Substitutions in a minibinder against a Dehalococcoidia CARDB domain-containing protein

Target sequence: MYADITKIEAPSSVQAGEQVIVDVSVKNTDDSDEYMSVTAIFDSTSIPFQFDYLIVAPGQTVVFRGWFVMPSKDVRITVYSHYWDGSKWIQDDRMTKDIDVVLLTPQISEFKIADFNKV

Starting binder sequence: SKLSALLKRLSADQVRKILEEFNKNGGDAFSDEEIAAIVKAVREGSLIPAQEIAKEKVKENPDKSAEYGSFSRIFMEAMERVLAQ

A model of the two together, with the target as the first chain:
């Protein structure tokens, strides 16, 4: 293992529709510079990151910062780390982070219930 | 690592040409002094000094963050093309 995911930093809960910042810390555990990247998804949605690919010095940790808009349901973010072996990308480490949704409360619900009675 | 060995295979002229091509696309991101320092570091097997300069350019020029933020990928793709010849 070269690209060790040490931490995923994100809020434990976020209101639906708000931006979530996700910071993924990756440590290079090899004794040389390594070319690394991360991918992250929830429910088939890819999370964009500020820097696509970074070279990481031996023993150093870099942070990949991504963001997404919180959906109206809880999410589990799955993060993969990758390193380039000189010819191809190798998927290396995997870590998850759960984020609970906070929903707005019910004034809109009363309005919508009236609409459901129309036929 | 294979990265350091591959970087060392580039000649000084090849490194300079890659950086000059990036400058044409990115609006002169690297000065002549920065290019010389990067050439030296790459011949020693490290692209990290160039990457750090590009990351500072992202901070200084948020409106060009896509161009400067892609530096490491662009350099690595250019290196692969040059070494495949």
């Amino acid at each position: 293992m070269y690209a060790d995911i040490t931490k995923i930093e994100a809020p434990s809960s976020v209101q639906a529709g708000e931006q979530v910042i996700v910071d993924v810390s990756v440590k290079n555990t090899d004794d040389s510079d390594e070319y690394m990247s991360v991918t992250a998804i929830f429910d088939s949605t890819s999370i964009p990151f500020q820097f696509d690919y970074l070279i990481v010095a031996p023993g150093q940790t870099v942070v990949f910062r991504g963001w997404f808009v919180m959906p109206s349901k809880d999410v589990r973010i799955t993060v993969y780390s990758h390193y380039w072996d000189g010819s191809k990308w190798i998927q290396d480490d995997r870590m998850t982070k759960d984020i609970d949704v906070v929903l707005l409360t019910p004034q809109i619900s009363e309005f919508k219930i009236a609409d459901f009675n129309k036929v | 690592s294979k990265l350091s060995a591959l970087l060392k295979r580039l000649s000084a002229d090849q490194v300079r040409k890659i950086l000059e091509e990036f400058n044409k696309n990115g609006g002169d991101a690297f000065s002549d002094e920065e290019i010389a320092a990067i050439v030296k570091a790459v011949r020693e097997g490290s692209l990290i000094p160039a990457q750090e300069i590009a990351k500072e350019k992202v901070k200084e020029n948020p409106d060009k963050s896509a161009e400067y933020g892609s530096f490491s990928r662009i350099f690595m793709e250019a290196m692969e093309r040059v070494l495949a010849q």

Every complex described here is a computed model, and every binding outcome is a prediction drawn from those models rather than a measurement.

(1) The variant carrying L6I, I48K and R73E ranks far worse than the starting design, which remains the incumbent. It has no reliable modelled placement. In the incumbent, binder Leu6 rests on target Trp84, Ile48 lies against target Asp33, Ile55 and Ala57, and Arg73 forms a salt bridge with target Asp52. Glutamate at 73 would turn that attraction into repulsion, a plausible but not isolated cause.

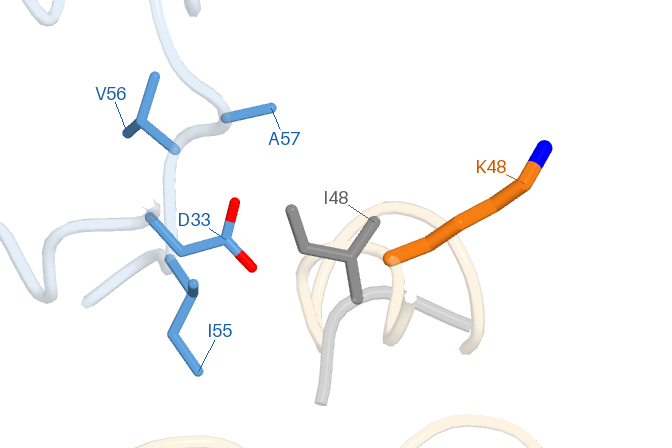
I48K, laid onto the earlier design's pose, near target Asp33, Ile55 and Ala57, with the old side chain gray, the new one orange and target residues blue. Here and below, any dashes link polar atoms that lie close in one sampled model; the discussion ignores those that don't recur across predictions.

(2) L47V with E80Q is much less likely to bind, by the model, and yields no dependable pose. Binder Leu47 in helix 4 ordinarily meets target Ile55, and Glu80 in helix 5 lies on target Trp84. Valine may be too short to reach, while glutamine keeps the shape of glutamate but removes its charge. Either could be responsible.

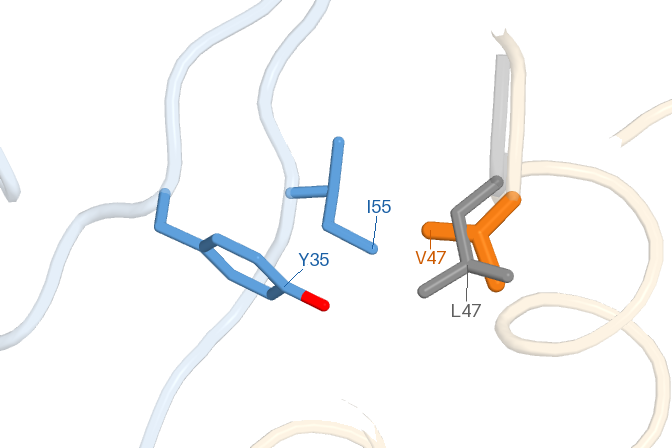
L47V beside target Tyr35 and Ile55.

(3) Q51N, M79Q and E80P together are expected to reduce affinity sharply, and the binder's position becomes uncertain. The incumbent's Gln51 contacts target Leu54 and Ile55 and hydrogen-bonds to the Ile55 backbone, a reach that the shorter asparagine may lack. Binder Met79 only grazes target Trp84, but proline at neighbouring position 80 could distort that end of helix 5.

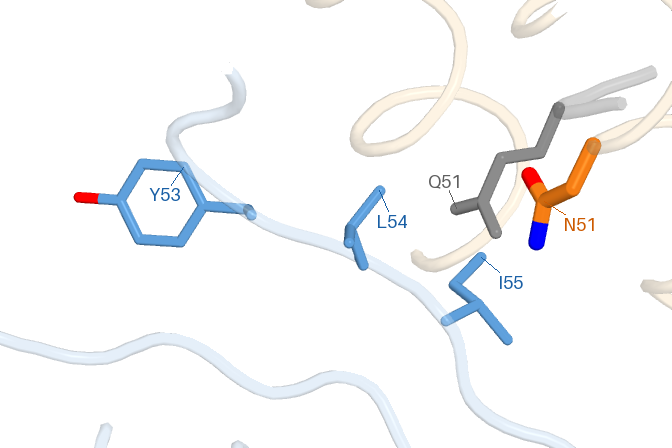
Q51N, laid onto the earlier design's pose, with target Tyr53, Leu54 and Ile55.

(4) With L3F, L6M and G69V, the variant ranks worse. Binder Phe3 keeps target Ile55 but exchanges Asp33 for Tyr35, and Met6 only skims target Trp84 and Gly86, where leucine sat firmly on Trp84. Binder Val69 gains packing against target Phe51, and the Arg73 backbone gains a hydrogen bond to target Tyr35. A poorer fit of helix 1 may outweigh these gains.

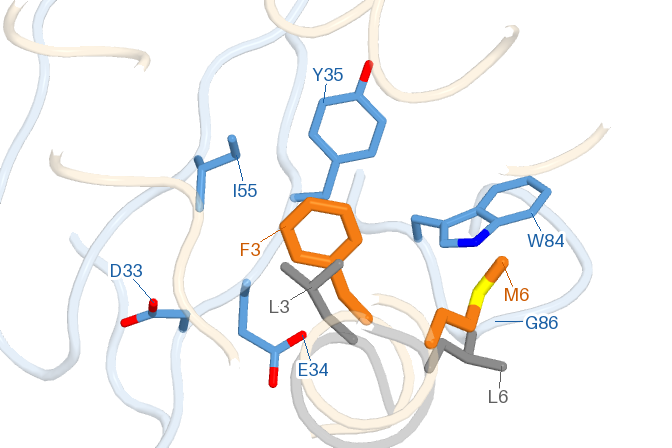
L3F and L6M among target Asp33, Tyr35, Ile55, Trp84 and Gly86.

(5) Combining L6S, G69V and R73Y is predicted to weaken binding greatly, and no trustworthy pose emerges. Serine at binder position 6 offers little nonpolar surface to target Trp84, and tyrosine at 73 cannot form the salt bridge with target Asp52. Valine at 69 still allowed a pose in variant 4, so the other substitutions are the likelier suspects.

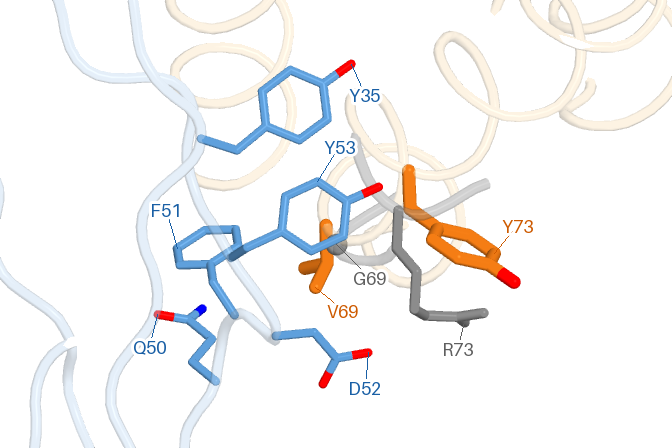
R73Y and G69V near target Phe51, Asp52 and Tyr53.

(6) The variant with E44K, A54V and M76L ranks better and becomes the incumbent. Binder Met76 contacted target Tyr35 and Trp84; Leu76 keeps both, adds Tyr53 and Trp89, and hydrogen-bonds to Tyr35 through its backbone. Branched leucine may suit this aromatic cluster better, although its effect is not isolated. Binder Val54 just brushes target Phe51, and position 44 stays out of steady contact. Elsewhere, binder Leu3 and the Ser72 backbone engage target Tyr35, and Gly69 forms a backbone-to-backbone hydrogen bond with target Asp52, while Ile48 releases target Asp33 and Ala57.

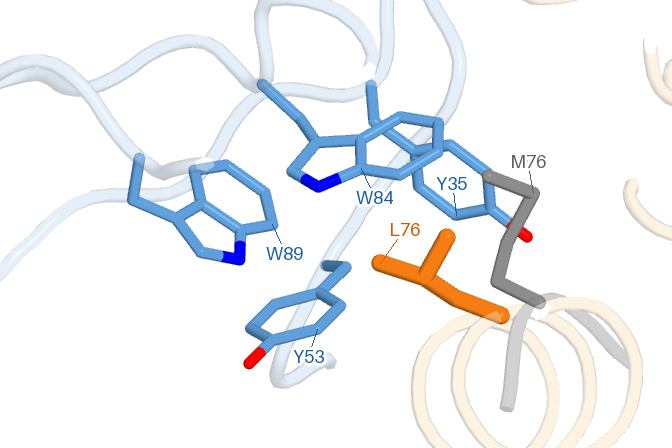
M76L among target Tyr35, Tyr53, Trp84 and Trp89.

(7) K2L, K55I and S70L make binding much less likely, by the model. Binder positions 2 and 55 still meet target Gly86 and Phe51, respectively, while position 70 gives up a slight touch on target Asp52. The larger changes lie elsewhere: binder Leu3 leaves target Ile55, and the backbone hydrogen bonds of binder Gly69 and Ser72 disappear. The added hydrophobic side chains bring no new partners and may shift how the helices sit.

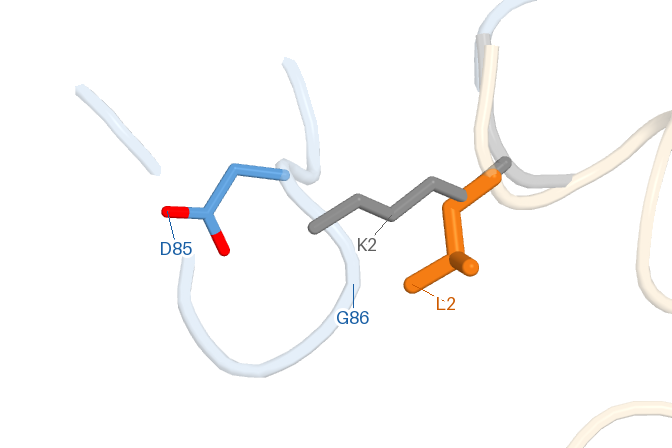
K2L next to target Asp85 and Gly86.

(8) A large drop in affinity is predicted for G69A with F75L. Binder Ala69 leans on target Phe51 in place of glycine's backbone bond to Asp52, and position 75 remains in marginal contact with target Tyr35. Binder Leu3 trades target Ile55 for Glu34, Arg73 stops packing against target Asp52, and Leu76 loses its backbone bond to target Tyr35. Because Phe75 contributes little direct contact, its ring may instead support the binder's own fold.

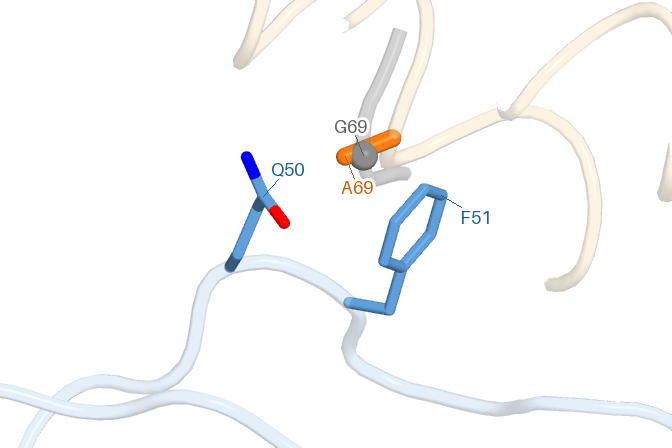
G69A beside target Gln50 and Phe51.

(9) The S46K, Q51L and S72W variant ranks far worse and cannot be placed with confidence. Leucine at binder position 51 cannot make glutamine's side-chain hydrogen bond to the backbone of target Ile55. Tryptophan may be too large for position 72, where serine lies close to target Tyr35 and Tyr53. Binder Ser46, in a loop, has only a glancing contact with target Asp33 to lose.

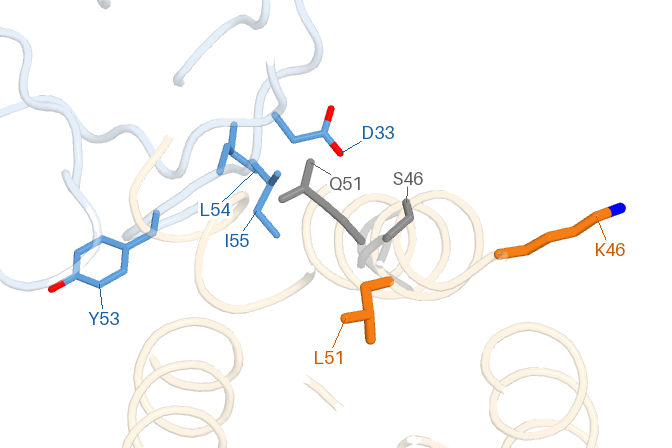
S46K and Q51L, laid onto the earlier design's pose, near target Asp33, Leu54 and Ile55.

(10) G69A with R73K leaves predicted affinity about unchanged, and the incumbent stays. Binder Ala69 again exchanges the backbone bond to target Asp52 for packing on Phe51. Binder Lys73 keeps its positive charge and lies against target Asp52 and Tyr53, though without the salt bridge. Neither polar interaction therefore seems indispensable, and G69A alone is unlikely to explain variant 8.

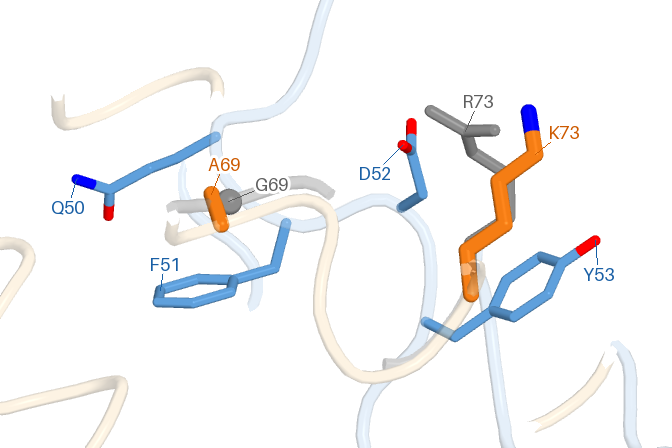
R73K and G69A near target Phe51, Asp52 and Tyr53.

(11) L3V, S65D and E80N are expected to reduce affinity severely, leaving the pose unresolved. The incumbent's Leu3 spans target Asp33, Tyr35 and Ile55, which valine may be too short to do. Asparagine at 80 likewise offers target Trp84 a shorter side chain, and aspartate at 65 adds negative charge near target Gln50 on an already acidic surface.

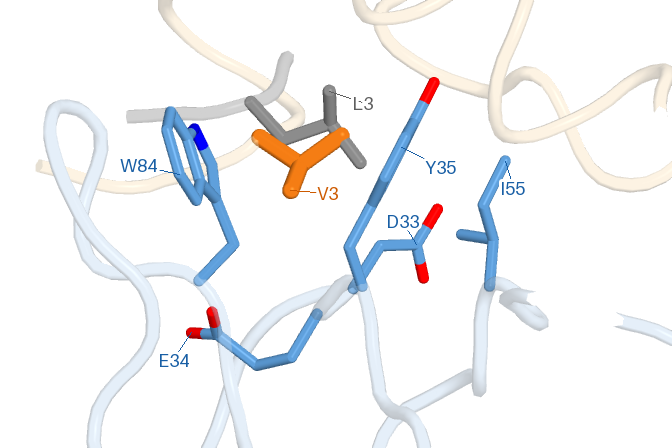
L3V among target Asp33, Glu34, Tyr35 and Ile55.

(12) The model ranks V54L, E56K and L76F together far worse. Binder Phe76 retains target Tyr35, Tyr53 and Trp84 but loses Trp89 and the backbone bond to Tyr35. Binder Leu6 and Met79 come away from target Trp84, and the Ser72 hydrogen bond moves from target Tyr35 to the Tyr53 backbone. Neither binder Leu54 nor Lys56 holds a steady target contact, so crowding by the rigid ring at 76 is a reasonable inference.

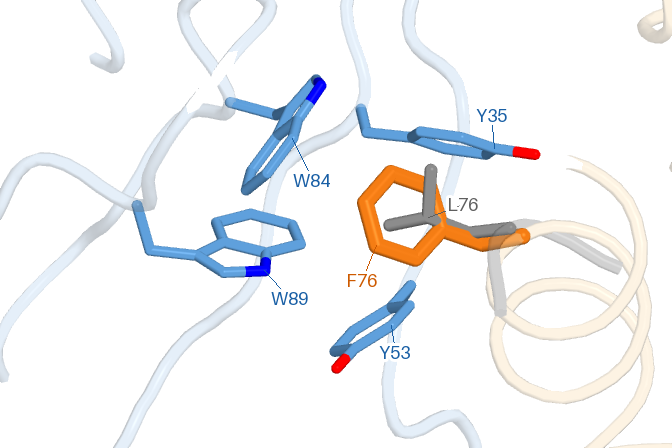
L76F among target Tyr35, Tyr53, Trp84 and Trp89.

(13) For S1V with S46A, predicted binding is far weaker and no convincing pose is found. Binder Ser1 sits against target Ser32 and hydrogen-bonds to the Asp33 backbone, whereas Ser46 scarcely reaches target Asp33. Both substitutions remove a hydroxyl. The lost bond at position 1 is the more visible explanation, though Ser46 could help shape its own loop.

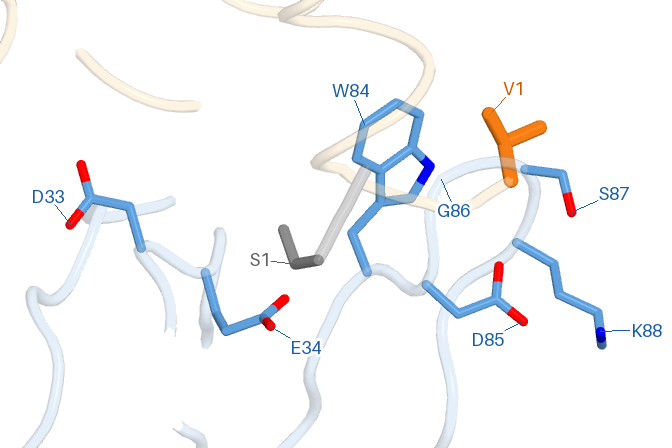
S1V, laid onto the earlier design's pose, near target Asp33, Glu34 and Gly86.

(14) S72V with E80I is far less likely to bind, by the model. Binder Val72 contacts target Tyr35 and Ile55 but gives up Tyr53 and the backbone bond to Tyr35, while Ile80 makes only faint contact with target Trp84. Binder Ile48 regains target Ala57, yet Lys2 leaves target Gly86, Leu3 leaves target Tyr35, and the Gly69 bond is lost. These beta-branched residues may keep helix 5 from settling closely.

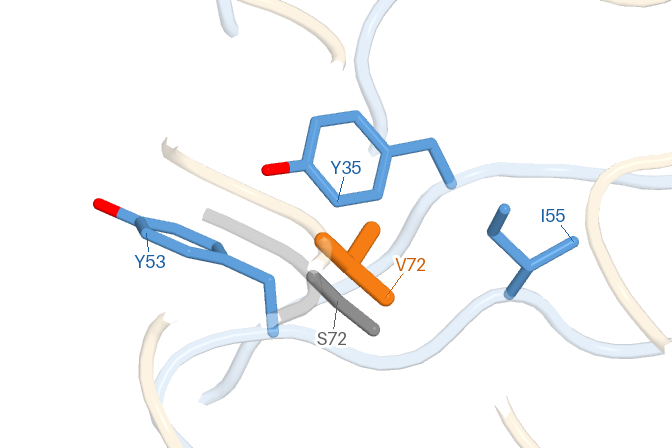
S72V beside target Tyr35, Tyr53 and Ile55.

(15) K55L and V58A together are predicted to weaken binding. Binder Leu55 keeps target Phe51 and adds target Leu54, but Ala58 no longer reaches target Gln50 and Phe51. Binder Leu6 and Ile48 pick up target Gly86 and Asp33, respectively. As in variant 7, which also replaces Lys55, binder Leu3 leaves target Ile55 and the Gly69 bond breaks.

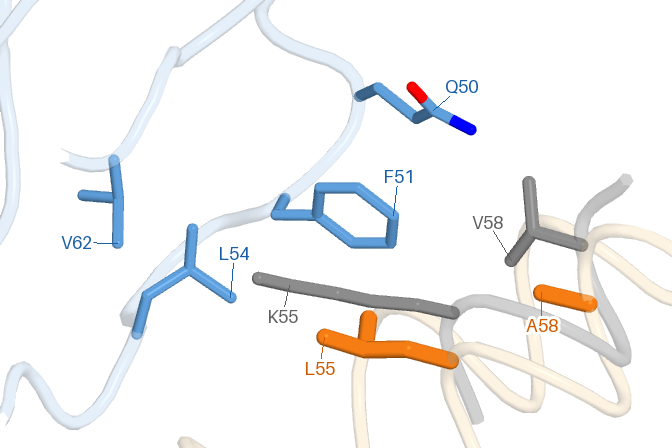
K55L and V58A near target Gln50, Phe51 and Leu54.

(16) L47I with K55Q ranks far worse. Binder Ile47 still meets target Ile55, and Gln55 still meets target Phe51, so the local contacts do not explain the result. Binder Ile48 gains target Ala57, but the Leu3 contact with target Ile55 and the Gly69 bond vanish again, hinting that binder Lys55 helps set the overall pose.

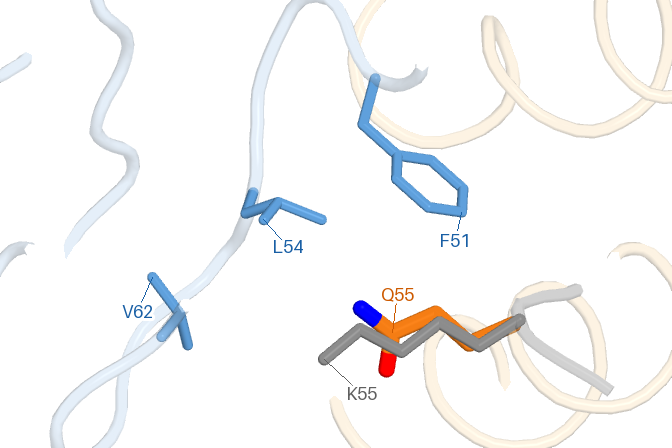
K55Q beside target Phe51 and Leu54.

(17) V58A with S72G is expected to enhance affinity, and this variant becomes the incumbent. Binder Gly72 gives up packing on target Tyr53 but keeps the bond to Tyr35, which needs only the backbone. Binder Ala58 touches target Gln50 and Phe51 lightly. Binder Ser65 gains a hydrogen bond to target Gln50 and Leu3 adds target Glu34, while Leu76 releases target Trp89. Smaller side chains may let the helices settle more snugly. V58A also occurs in the poorer variant 15, so its own contribution is uncertain.

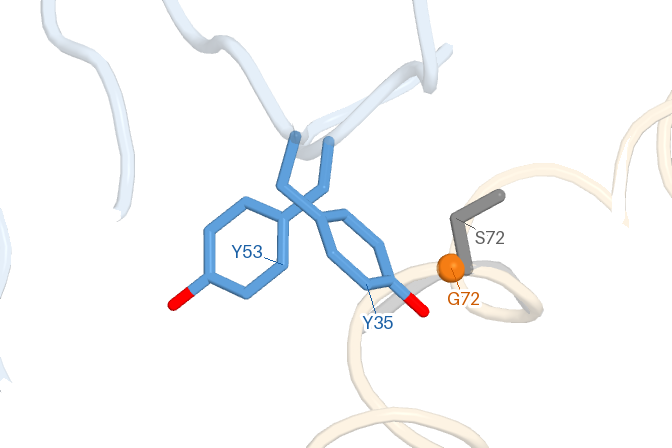
S72G beside target Tyr35 and Tyr53.

Variant 17 is the best design overall, ranking far better than the start, with a confidently modelled interface. It carries E44K, A54V and M76L from variant 6, together with V58A and S72G.

Final binder sequence: SKLSALLKRLSADQVRKILEEFNKNGGDAFSDEEIAAIVKAVRKGSLIPAQEIVKEKAKENPDKSAEYGSFGRIFLEAMERVLAQ

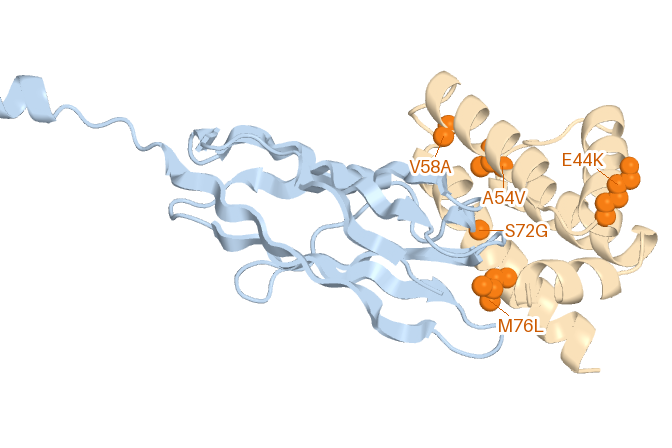
The final complex, with the target pale blue, the binder pale orange and side chains that differ from the start shown as orange spheres.

The predictions favor a binder that covers the target's exposed Tyr35, Ile55 and Trp84 with well-fitted aliphatic side chains. On the binder, Leu3, Leu47 and Ile48 surround target Ile55, Leu76 lies among target Tyr35, Tyr53 and Trp84, and Leu6, Met79 and Glu80 cover target Trp84. Polar side chains at binder positions 1, 51 and 65 bond to the target's Asp33 backbone, Ile55 backbone and Gln50, respectively. Lysine is favored at binder positions 2 and 55, beside target Gly86 and Phe51, and a positive residue at 73, facing target Asp52. Small residues suit binder positions 69 and 72, where the helix backbone itself bonds to the target.

The predictions disfavor bulk at binder position 72, phenylalanine at 76, shorter side chains at 3, 47 and 51, loss of the positive charge at 73, and replacement of Ser1, Leu6, Lys55 or Glu80. Added hydrophobicity is not rewarded in itself. Because every variant combines substitutions, these preferences are inferred from patterns rather than established position by position.